The surface covered in this study belongs to a cytochrome c from Alphaproteobacteria, and is formed by helices, a connecting loop and the end of the chain. The binder is an antibody Fv, whose residues are called heavy or light and numbered sequentially along each chain. All structures and effects described here are computed, not measured.

The target sequence is MIRWLFAAALLSAIAPPASAEWTKNQRVRFVGSCIEGCQATPNLSGPGKAACPTACNCLADQGEKTMTPADFEEADKAAAKDKMTPKMDELAKHFPACARQALGR

The starting design, which is the first lead, is VH: EVQLVESGGGLVQPGGSLRLSCAASGYTFTDYYMHWVRQAPGKGLEWVGMIDPEDGETRFNPNFKDRFTISADTSKNTAYLQMNSLRAEDTAVYYCATHIDFGISLSYWGQGTLVTVSS VL: DIQMTQSPSSLSASVGDRVTITCKSSQSIKTGFPGYNLLAWYQQKPGKAPKLLIYWASNLESGVPSRFSGSGSGTDFTLTISSLQPEDFATYYCQQTFSSLLTFGQGTKVEIK

A model of the two together, with the target as the first chain:
Amino acid sequence: MIRWLFAAALLSAIAPPASAEWTKNQRVRFVGSCIEGCQATPNLSGPGKAACPTACNCLADQGEKTMTPADFEEADKAAAKDKMTPKMDELAKHFPACARQALGR
Amino acid sequence: EVQLVESGGGLVQPGGSLRLSCAASGYTFTDYYMHWVRQAPGKGLEWVGMIDPEDGETRFNPNFKDRFTISADTSKNTAYLQMNSLRAEDTAVYYCATHIDFGISLSYWGQGTLVTVSS
Amino acid sequence: DIQMTQSPSSLSASVGDRVTITCKSSQSIKTGFPGYNLLAWYQQKPGKAPKLLIYWASNLESGVPSRFSGSGSGTDFTLTISSLQPEDFATYYCQQTFSSLLTFGQGTKVEIK
Repeated sequence: MIRWLFAAALLSAIAPPASAEWTKNQRVRFVGSCIEGCQATPNLSGPGKAACPTACNCLADQGEKTMTPADFEEADKAAAKDKMTPKMDELAKHFPACARQALGR
Repeated sequence: EVQLVESGGGLVQPGGSLRLSCAASGYTFTDYYMHWVRQAPGKGLEWVGMIDPEDGETRFNPNFKDRFTISADTSKNTAYLQMNSLRAEDTAVYYCATHIDFGISLSYWGQGTLVTVSS
Repeated sequence: DIQMTQSPSSLSASVGDRVTITCKSSQSIKTGFPGYNLLAWYQQKPGKAPKLLIYWASNLESGVPSRFSGSGSGTDFTLTISSLQPEDFATYYCQQTFSSLLTFGQGTKVEIK
């Protein structure tokens, strides 16, 4: 099941064409949902659980490079129906690298 | 450098007992699960069970939980597999393995120790 | 319990061939958000311990040649060797770590033709 915090409408200061920079609210929702899912990972060690915030911010940084604020909202709407968008699926593939980096690997 | 070294394998009679050891070094032993995996001759890999060395909690493949126990001595950075009531089908190479990442994938393995149960 | 079924159980190939091995789980092994697949691929040569190749379905372990790749999601997973080398003749195993009972596939032996 995909878990996302649903966004209230937010003022975005910018929407750069090559950058997928999210609003502060979008990033907070993304990272919060990521940490919750990360710490619920079956058989995760104590150091792994402690690394979840760092790993999730790494993933958010990557998401802001590849997904626009509109792409994020599309993904959030899909998540309400327990579905993933293609862009979110591609982003998720970066999480294992972020997790290893967060453990200093 | 992470190292895992199994020991204690050998020839044992059916119905006998044997304790395997897995000495770990190069990482914080109590932070990660230790797994036992076995492989019968010509056969695939079979997960035996695991221990959290921090609190001693174990999980087992149901096929083994009545005859095998897993323990750890944190002062020696060593995990143990106690095998009782051994049968010919328990003949296998026994590996210890751990993961020291998020992914729970077994990134470090010992070289294995052979247990032969002769009928 | 989650069963892992590999196909084929063995194959013969020549150096330079593209090799594809599949692994199917009896139920989804994808986590909730961020949504990663708790599947690993191992290589094992005779008389040696298994060696981790791929973690979380598609991520190459450090030191593993780039000719190895993993793909798939949910229940269907693939290991690909893009151009088989002499050192790649081995047995390959998938493993799920999603459940409290960790399980391996039965293995796929890659033999020289």

The first step is heavy p.Phe102Val. This CDR-H3 phenylalanine nestles among target residues that include Cys38, Leu44, Gly48, Phe95 and Ala99. Against the target, the variant is predicted to perform far worse than the current lead. No reliable binding geometry emerges, probably because valine is too short to fill this largely hydrophobic pocket.

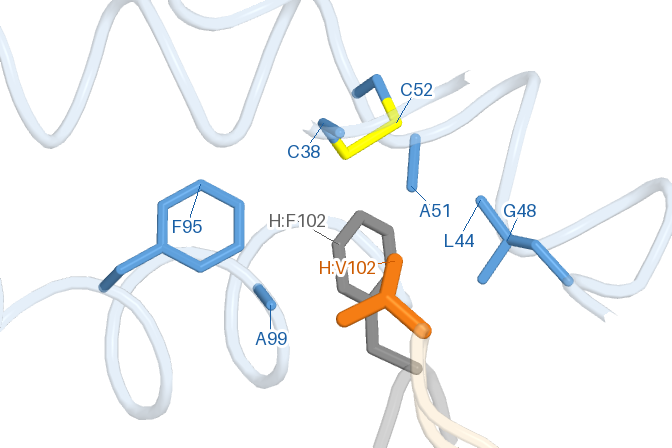
Heavy p.Phe102Val near target Cys38, Leu44 and Phe95, with the old side chain gray, the new one orange and target residues blue. Only one of the repeated predictions is pictured each time, with dashes for its possible hydrogen bonds; a bond that most other predictions lack is treated as absent in the text.

Light p.Leu38Ala shortens a CDR-L1 side chain that rests against target Thr41 and Pro42. In the model, the variant looks like a much worse binder than the current lead, and its placement is uncertain. Leucine may both cover the target loop and brace its own, which a methyl group could hardly do.

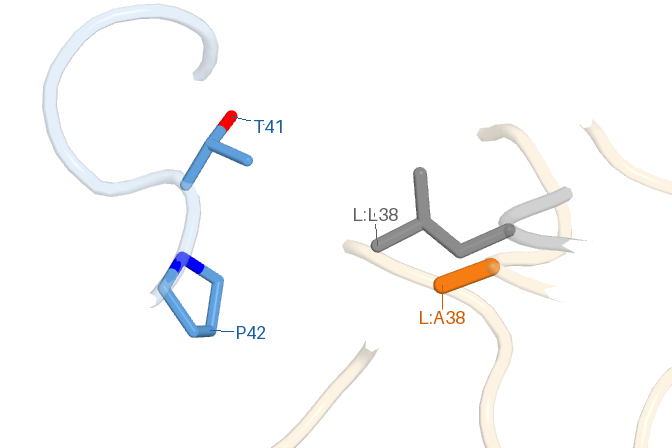
Light p.Leu38Ala beside target Thr41 and Pro42.

Heavy p.Phe102Ser returns to the ring lodged between target Leu44 and Phe95. Relative to the current lead, it makes the antibody a far poorer predicted binder, again without a dependable pose. Small polar serine fares as badly as valine, suggesting that the pocket needs bulk.

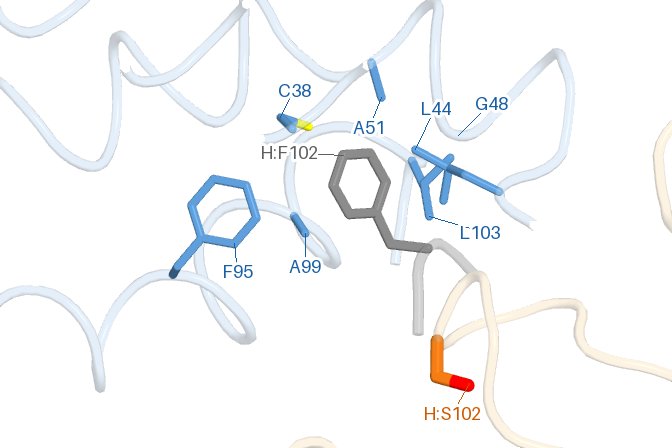
Heavy p.Phe102Ser among target Cys38, Leu44, Phe95 and Ala99.

Light p.Ser62Thr alters a CDR-L2 residue that only grazes target Arg100. Predicted binding holds steady. Threonine makes the same glancing contact, so its extra methyl seems immaterial, and the lead stays unchanged.

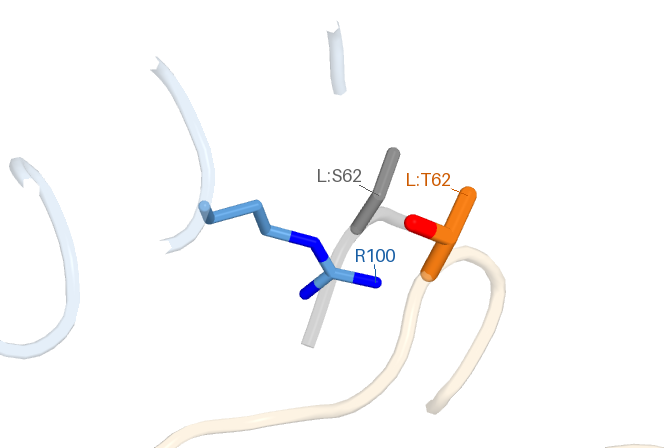
Light p.Ser62Thr near target Arg100.

Heavy p.Ile104Asn replaces a CDR-H3 isoleucine lying against target Asn43. The variant is predicted to perform better than the current lead, and takes its place. Asparagine only brushes target Pro42 and Asn43, while heavy Met50 now meets Asn43. An amide may suit this polar loop better than a branched hydrocarbon does.

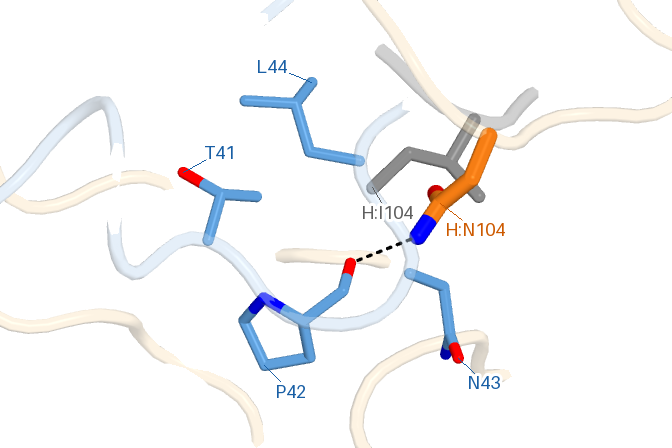
Heavy p.Ile104Asn beside the target loop from Thr41 to Leu44.

The next step is light p.Gly32Phe + p.Tyr36Leu, both in CDR-L1. The glycine has no persistent target contact, whereas the tyrosine hydrogen-bonds to target Thr41 and leans on Phe95. The variant looks like a far worse binder in the prediction, which finds no trustworthy arrangement. Losing the hydroxyl or the glycine's backbone freedom could be responsible, but the two cannot be separated.

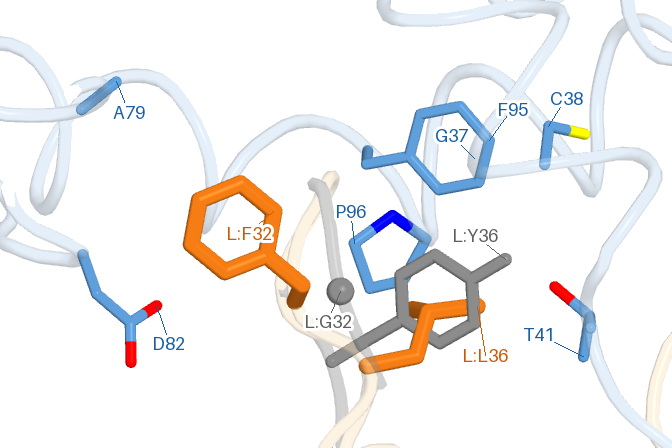
Light p.Gly32Phe + p.Tyr36Leu with target residues including Thr41, Asp82 and Phe95.

Light p.Phe98Thr removes a CDR-L3 ring at the fringe of target Pro42 and Asn43. It makes the antibody a poorer predicted binder than the current lead. Threonine skims only Pro42, and although contacts form elsewhere, light Leu38 parts from target Thr41. The ring may help to shape the surface that receives this loop.

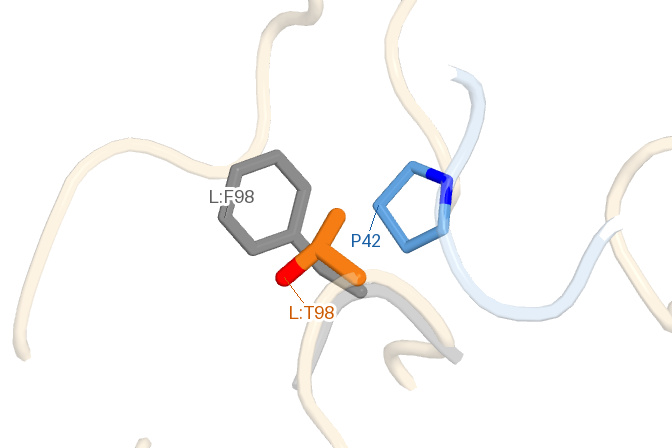
Light p.Phe98Thr beside target Pro42.

Heavy p.Arg59Thr + p.Ile100Asp changes an arginine that hydrogen-bonds to target Asn43 and an isoleucine that lies along target Arg105, bonding to it through the backbone. Computed binding deteriorates sharply, leaving no credible pose to inspect. Threonine is probably too short to keep the Asn43 bond, but either mutation could be at fault.

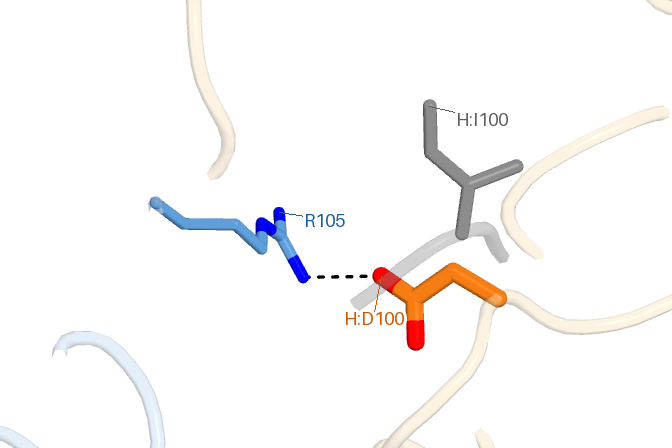
Heavy p.Ile100Asp, one mutation of the pair, beside target Arg105.

Heavy p.Ile100Leu + p.Phe102Gln combines changes at the Arg105 contact and in the target's hydrophobic pocket. The variant is predicted to perform worse than the current lead. Leucine preserves the isoleucine's contacts. Glutamine reaches target Leu44 and hydrogen-bonds to the Gly48 backbone, but misses much of the pocket, including Phe95. The lost ring is the likelier cause, though it is not isolated here.

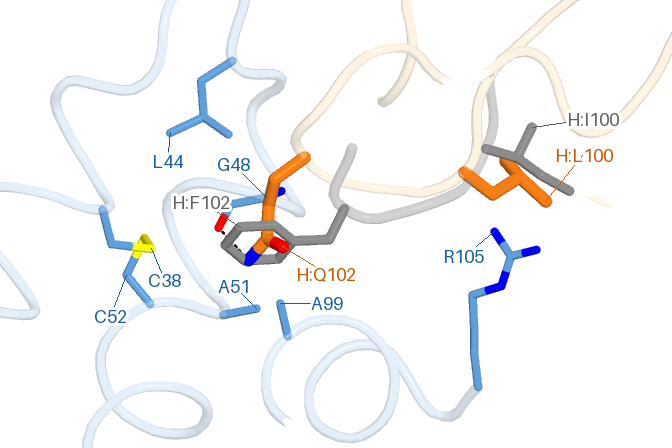
Heavy p.Ile100Leu + p.Phe102Gln with target residues including Leu44, Gly48 and Arg105.

Heavy p.Ile100Glu puts an acid in place of the isoleucine that runs along target Arg105. In the model, the variant looks like a far better binder, and it becomes the current lead. Glutamate lies against both target Arg100 and Arg105 and forms a salt bridge with the former. Heavy His99 takes over the backbone bond to Arg105, and heavy Tyr27 also meets that residue, while light Lys30 loses a salt bridge to target Asp89. A long polar side chain appears well matched to the two arginines, and may offer reach that the earlier aspartate lacks.

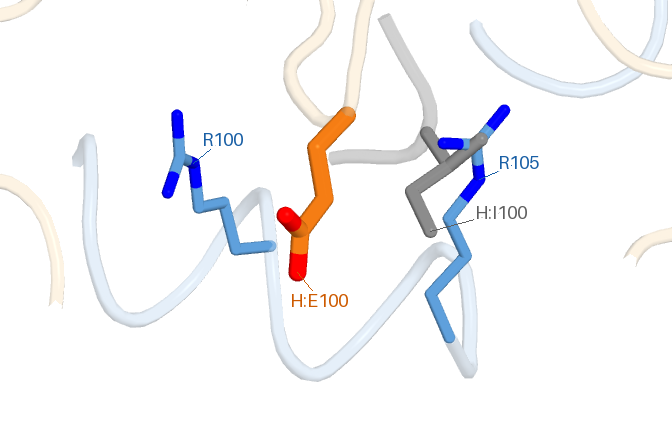
Heavy p.Ile100Glu with target Arg100 and Arg105, the old binder superimposed on the new pose.

Heavy p.Asp31Leu changes a CDR-H1 residue that rests on target Pro47. Relative to the current lead, it makes the antibody a poorer predicted binder. Leucine still touches the proline, but contacts lapse elsewhere, including heavy Tyr33 with target Asn43 and light Trp56 with target Ala99. The local contact does not explain the decline, which may reflect a small shift of the whole interface.

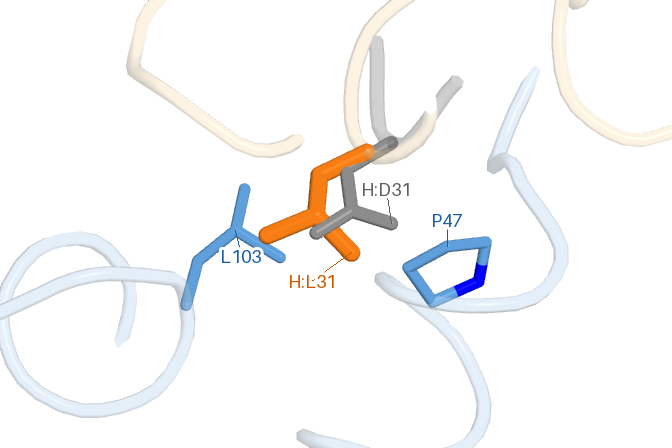
Heavy p.Asp31Leu near target Pro47 and Leu103.

Light p.Tyr55Asp replaces a framework tyrosine set against target Arg100. Predicted binding deteriorates greatly. Aspartate scarcely reaches the arginine, heavy Glu100 no longer lies snugly against it, and the contacts around target Arg105 rearrange. The ring probably supplies a platform for Arg100 that a short acid cannot replace, despite its complementary charge.

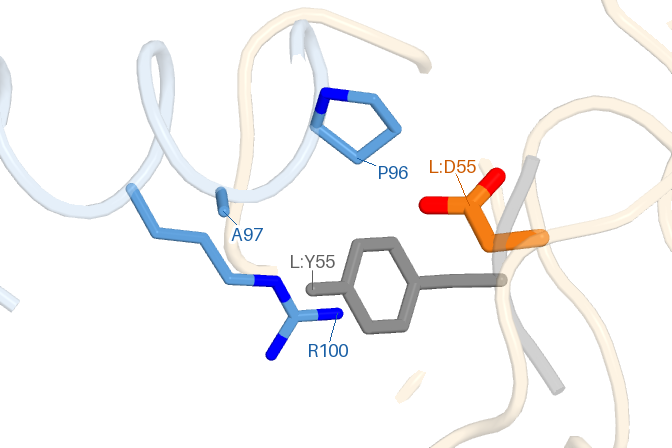
Light p.Tyr55Asp near target Pro96, Ala97 and Arg100.

Heavy p.Leu106Thr concerns a CDR-H3 residue with no lasting target contact. The variant is predicted to perform worse than the current lead. Threonine also stays clear of the target, yet heavy Asp101 loses its packing against target Arg100. Leucine may support the loop from behind.

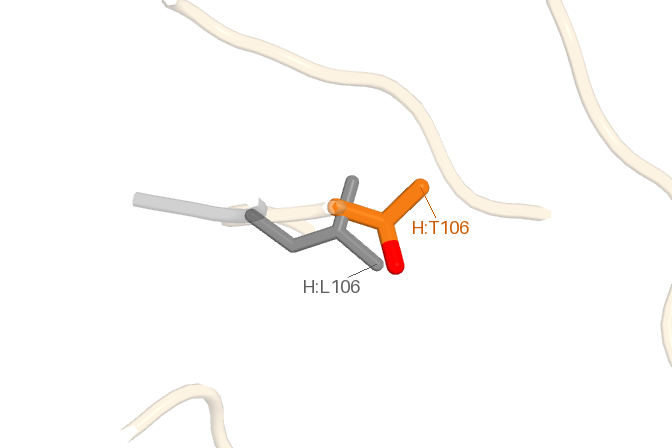
Heavy p.Leu106Thr, with no target residue close enough to be drawn.

In light p.Phe33Val + p.Ser100Thr, the phenylalanine starts out against target Phe30, Ser33, Cys34 and Met88, and the serine at the edge of target Asn43. The variant looks like a much worse binder in the computation. Valine merely skims the helix, threonine remains marginal, and heavy Asp101 loses its salt bridge to target Arg100. Uncovering the hydrophobic patch is the more plausible cause, although the mutations are only tested together.

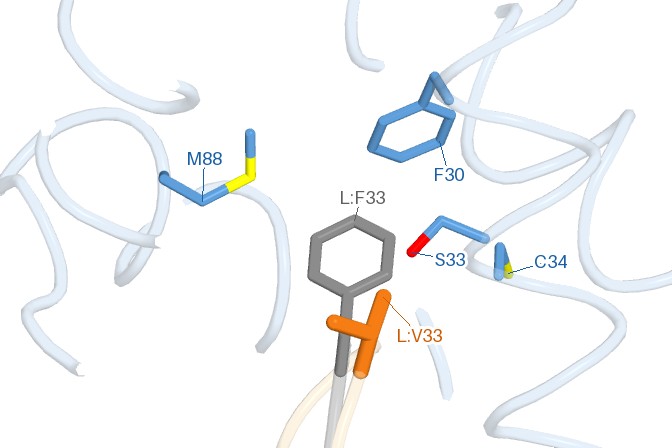
Light p.Phe33Val, one mutation of the pair, with target Phe30, Ser33, Cys34 and Met88.

Heavy p.Ser107Arg replaces a CDR-H3 serine that hydrogen-bonds to target Arg100. It makes the antibody a far poorer predicted binder than the current lead. The new arginine brings positive charge close to Arg100, and heavy Tyr27 and His99 let go of target Arg105. Repulsion and crowding probably outweigh a new salt bridge between heavy Glu100 and Arg105.

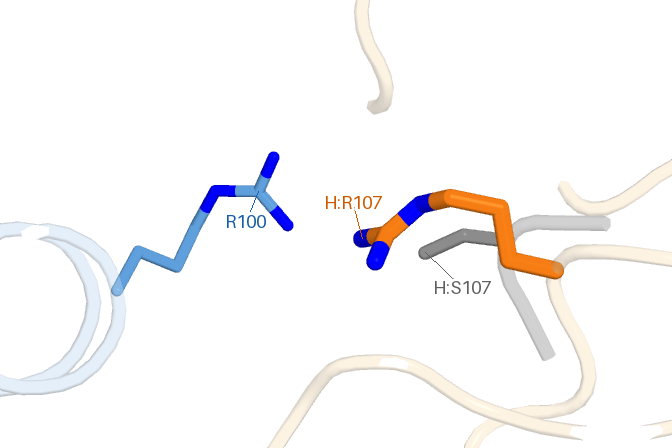
Heavy p.Ser107Arg beside target Arg100.

Heavy p.Tyr33Trp enlarges a CDR-H1 ring that lies across target Asn43, Leu44 and Ser45. Modelled binding deteriorates. Tryptophan hydrogen-bonds to the Asn43 backbone but gives up the broad packing, and heavy Tyr27 and Tyr108 lose touch with target Arg105. The larger ring seems to fit the loop less well.

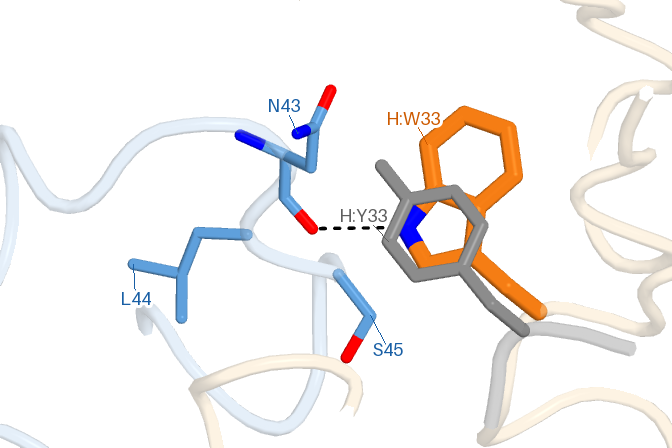
Heavy p.Tyr33Trp beside target Asn43, Leu44 and Ser45.

Heavy p.Tyr27Asp + p.Glu100Gln changes a tyrosine that contacts target Arg105 and the glutamate that spans both target arginines and pairs with Arg100. The variant is predicted to perform on par with the current lead, and is not carried forward. Glutamine keeps the packing but not the salt bridge, while aspartate forms one with Arg105. One ion pair may compensate for the other, or length and polarity at heavy position 100 may matter more than charge.

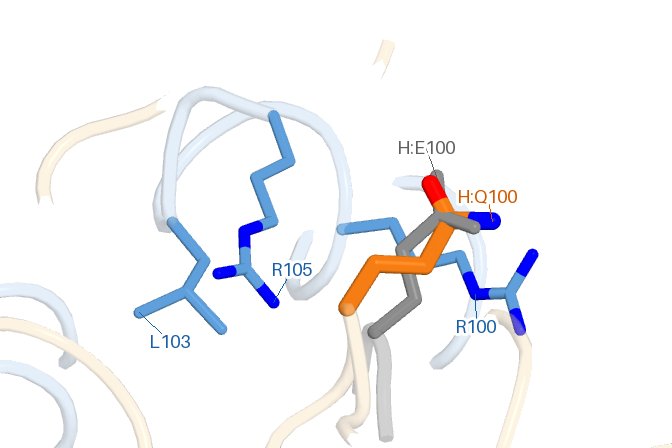
Heavy p.Glu100Gln, one mutation of the pair, with target Arg100, Leu103 and Arg105.

Heavy p.Glu54Leu + p.His99Pro alters a CDR-H2 glutamate just within reach of target Pro47 and the histidine whose backbone bonds to target Arg105. In the model, the variant looks like a better binder, and it becomes the current lead. Leucine settles onto Pro47 as heavy Asp31 withdraws, proline retains the backbone bond, and heavy Tyr32 gains a hydrogen bond to the Arg105 backbone. Nonpolar cover for Pro47 and a stiffer CDR-H3 could each contribute, so neither can be credited alone.

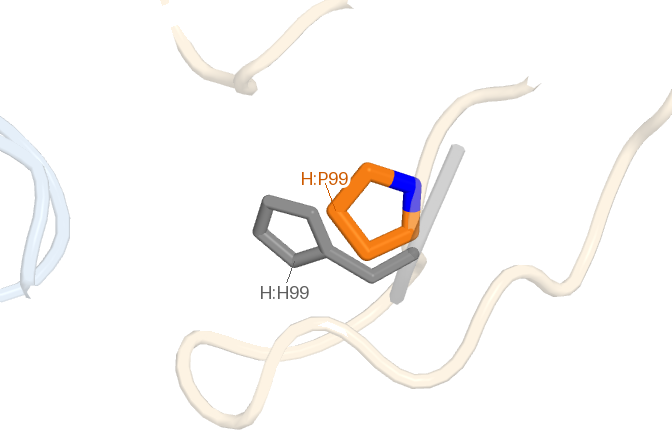
Heavy p.His99Pro, one mutation of the pair, with no target residue close enough to be drawn.

The best design overall carries heavy p.Glu54Leu + p.His99Pro + p.Ile100Glu + p.Ile104Asn and the original light chain. It is predicted to bind far better than the starting design, with a confidently modelled interface.

Its sequence is VH: EVQLVESGGGLVQPGGSLRLSCAASGYTFTDYYMHWVRQAPGKGLEWVGMIDPLDGETRFNPNFKDRFTISADTSKNTAYLQMNSLRAEDTAVYYCATPEDFGNSLSYWGQGTLVTVSS VL: DIQMTQSPSSLSASVGDRVTITCKSSQSIKTGFPGYNLLAWYQQKPGKAPKLLIYWASNLESGVPSRFSGSGSGTDFTLTISSLQPEDFATYYCQQTFSSLLTFGQGTKVEIK

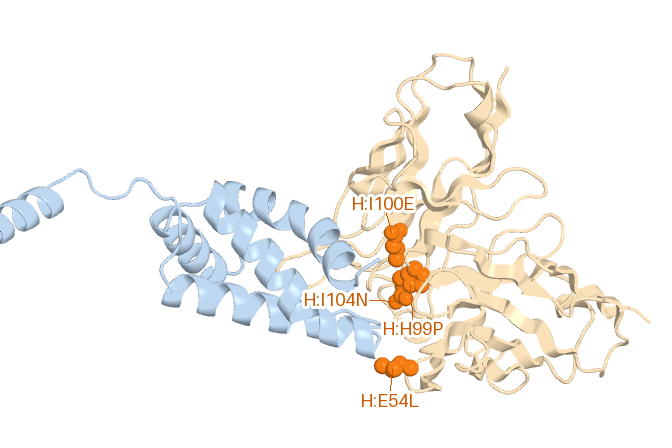
The final complex, with the target pale blue, the binder pale orange and side chains that differ from the start as orange spheres.

The predictions favor aromatic rings on this target's hydrophobic surfaces: heavy Phe102 in the pocket lined by Cys38, Leu44 and Phe95 and, on less direct evidence, light Phe33 over Phe30 and Met88. The target loop from Thr41 to Ser45 prefers close packing from light Leu38, light Phe98 and heavy Tyr33, with a polar amide at heavy 104, which in the final model bonds to the Asn43 backbone. Light Tyr36 and heavy Arg59 add hydrogen bonds to this loop, and heavy Leu54 covers target Pro47, though none of these is tested alone.

Around target Arg100 and Arg105, the models favor a long polar side chain at heavy 100, with glutamate the best supported, alongside the ring of light Tyr55 and the small hydroxyl of heavy Ser107. They disfavor positive charge beside Arg100, shrinking the aromatic anchors, enlarging heavy Tyr33, leucine in place of heavy Asp31, and trimming heavy Leu106, which appears to matter without touching the target.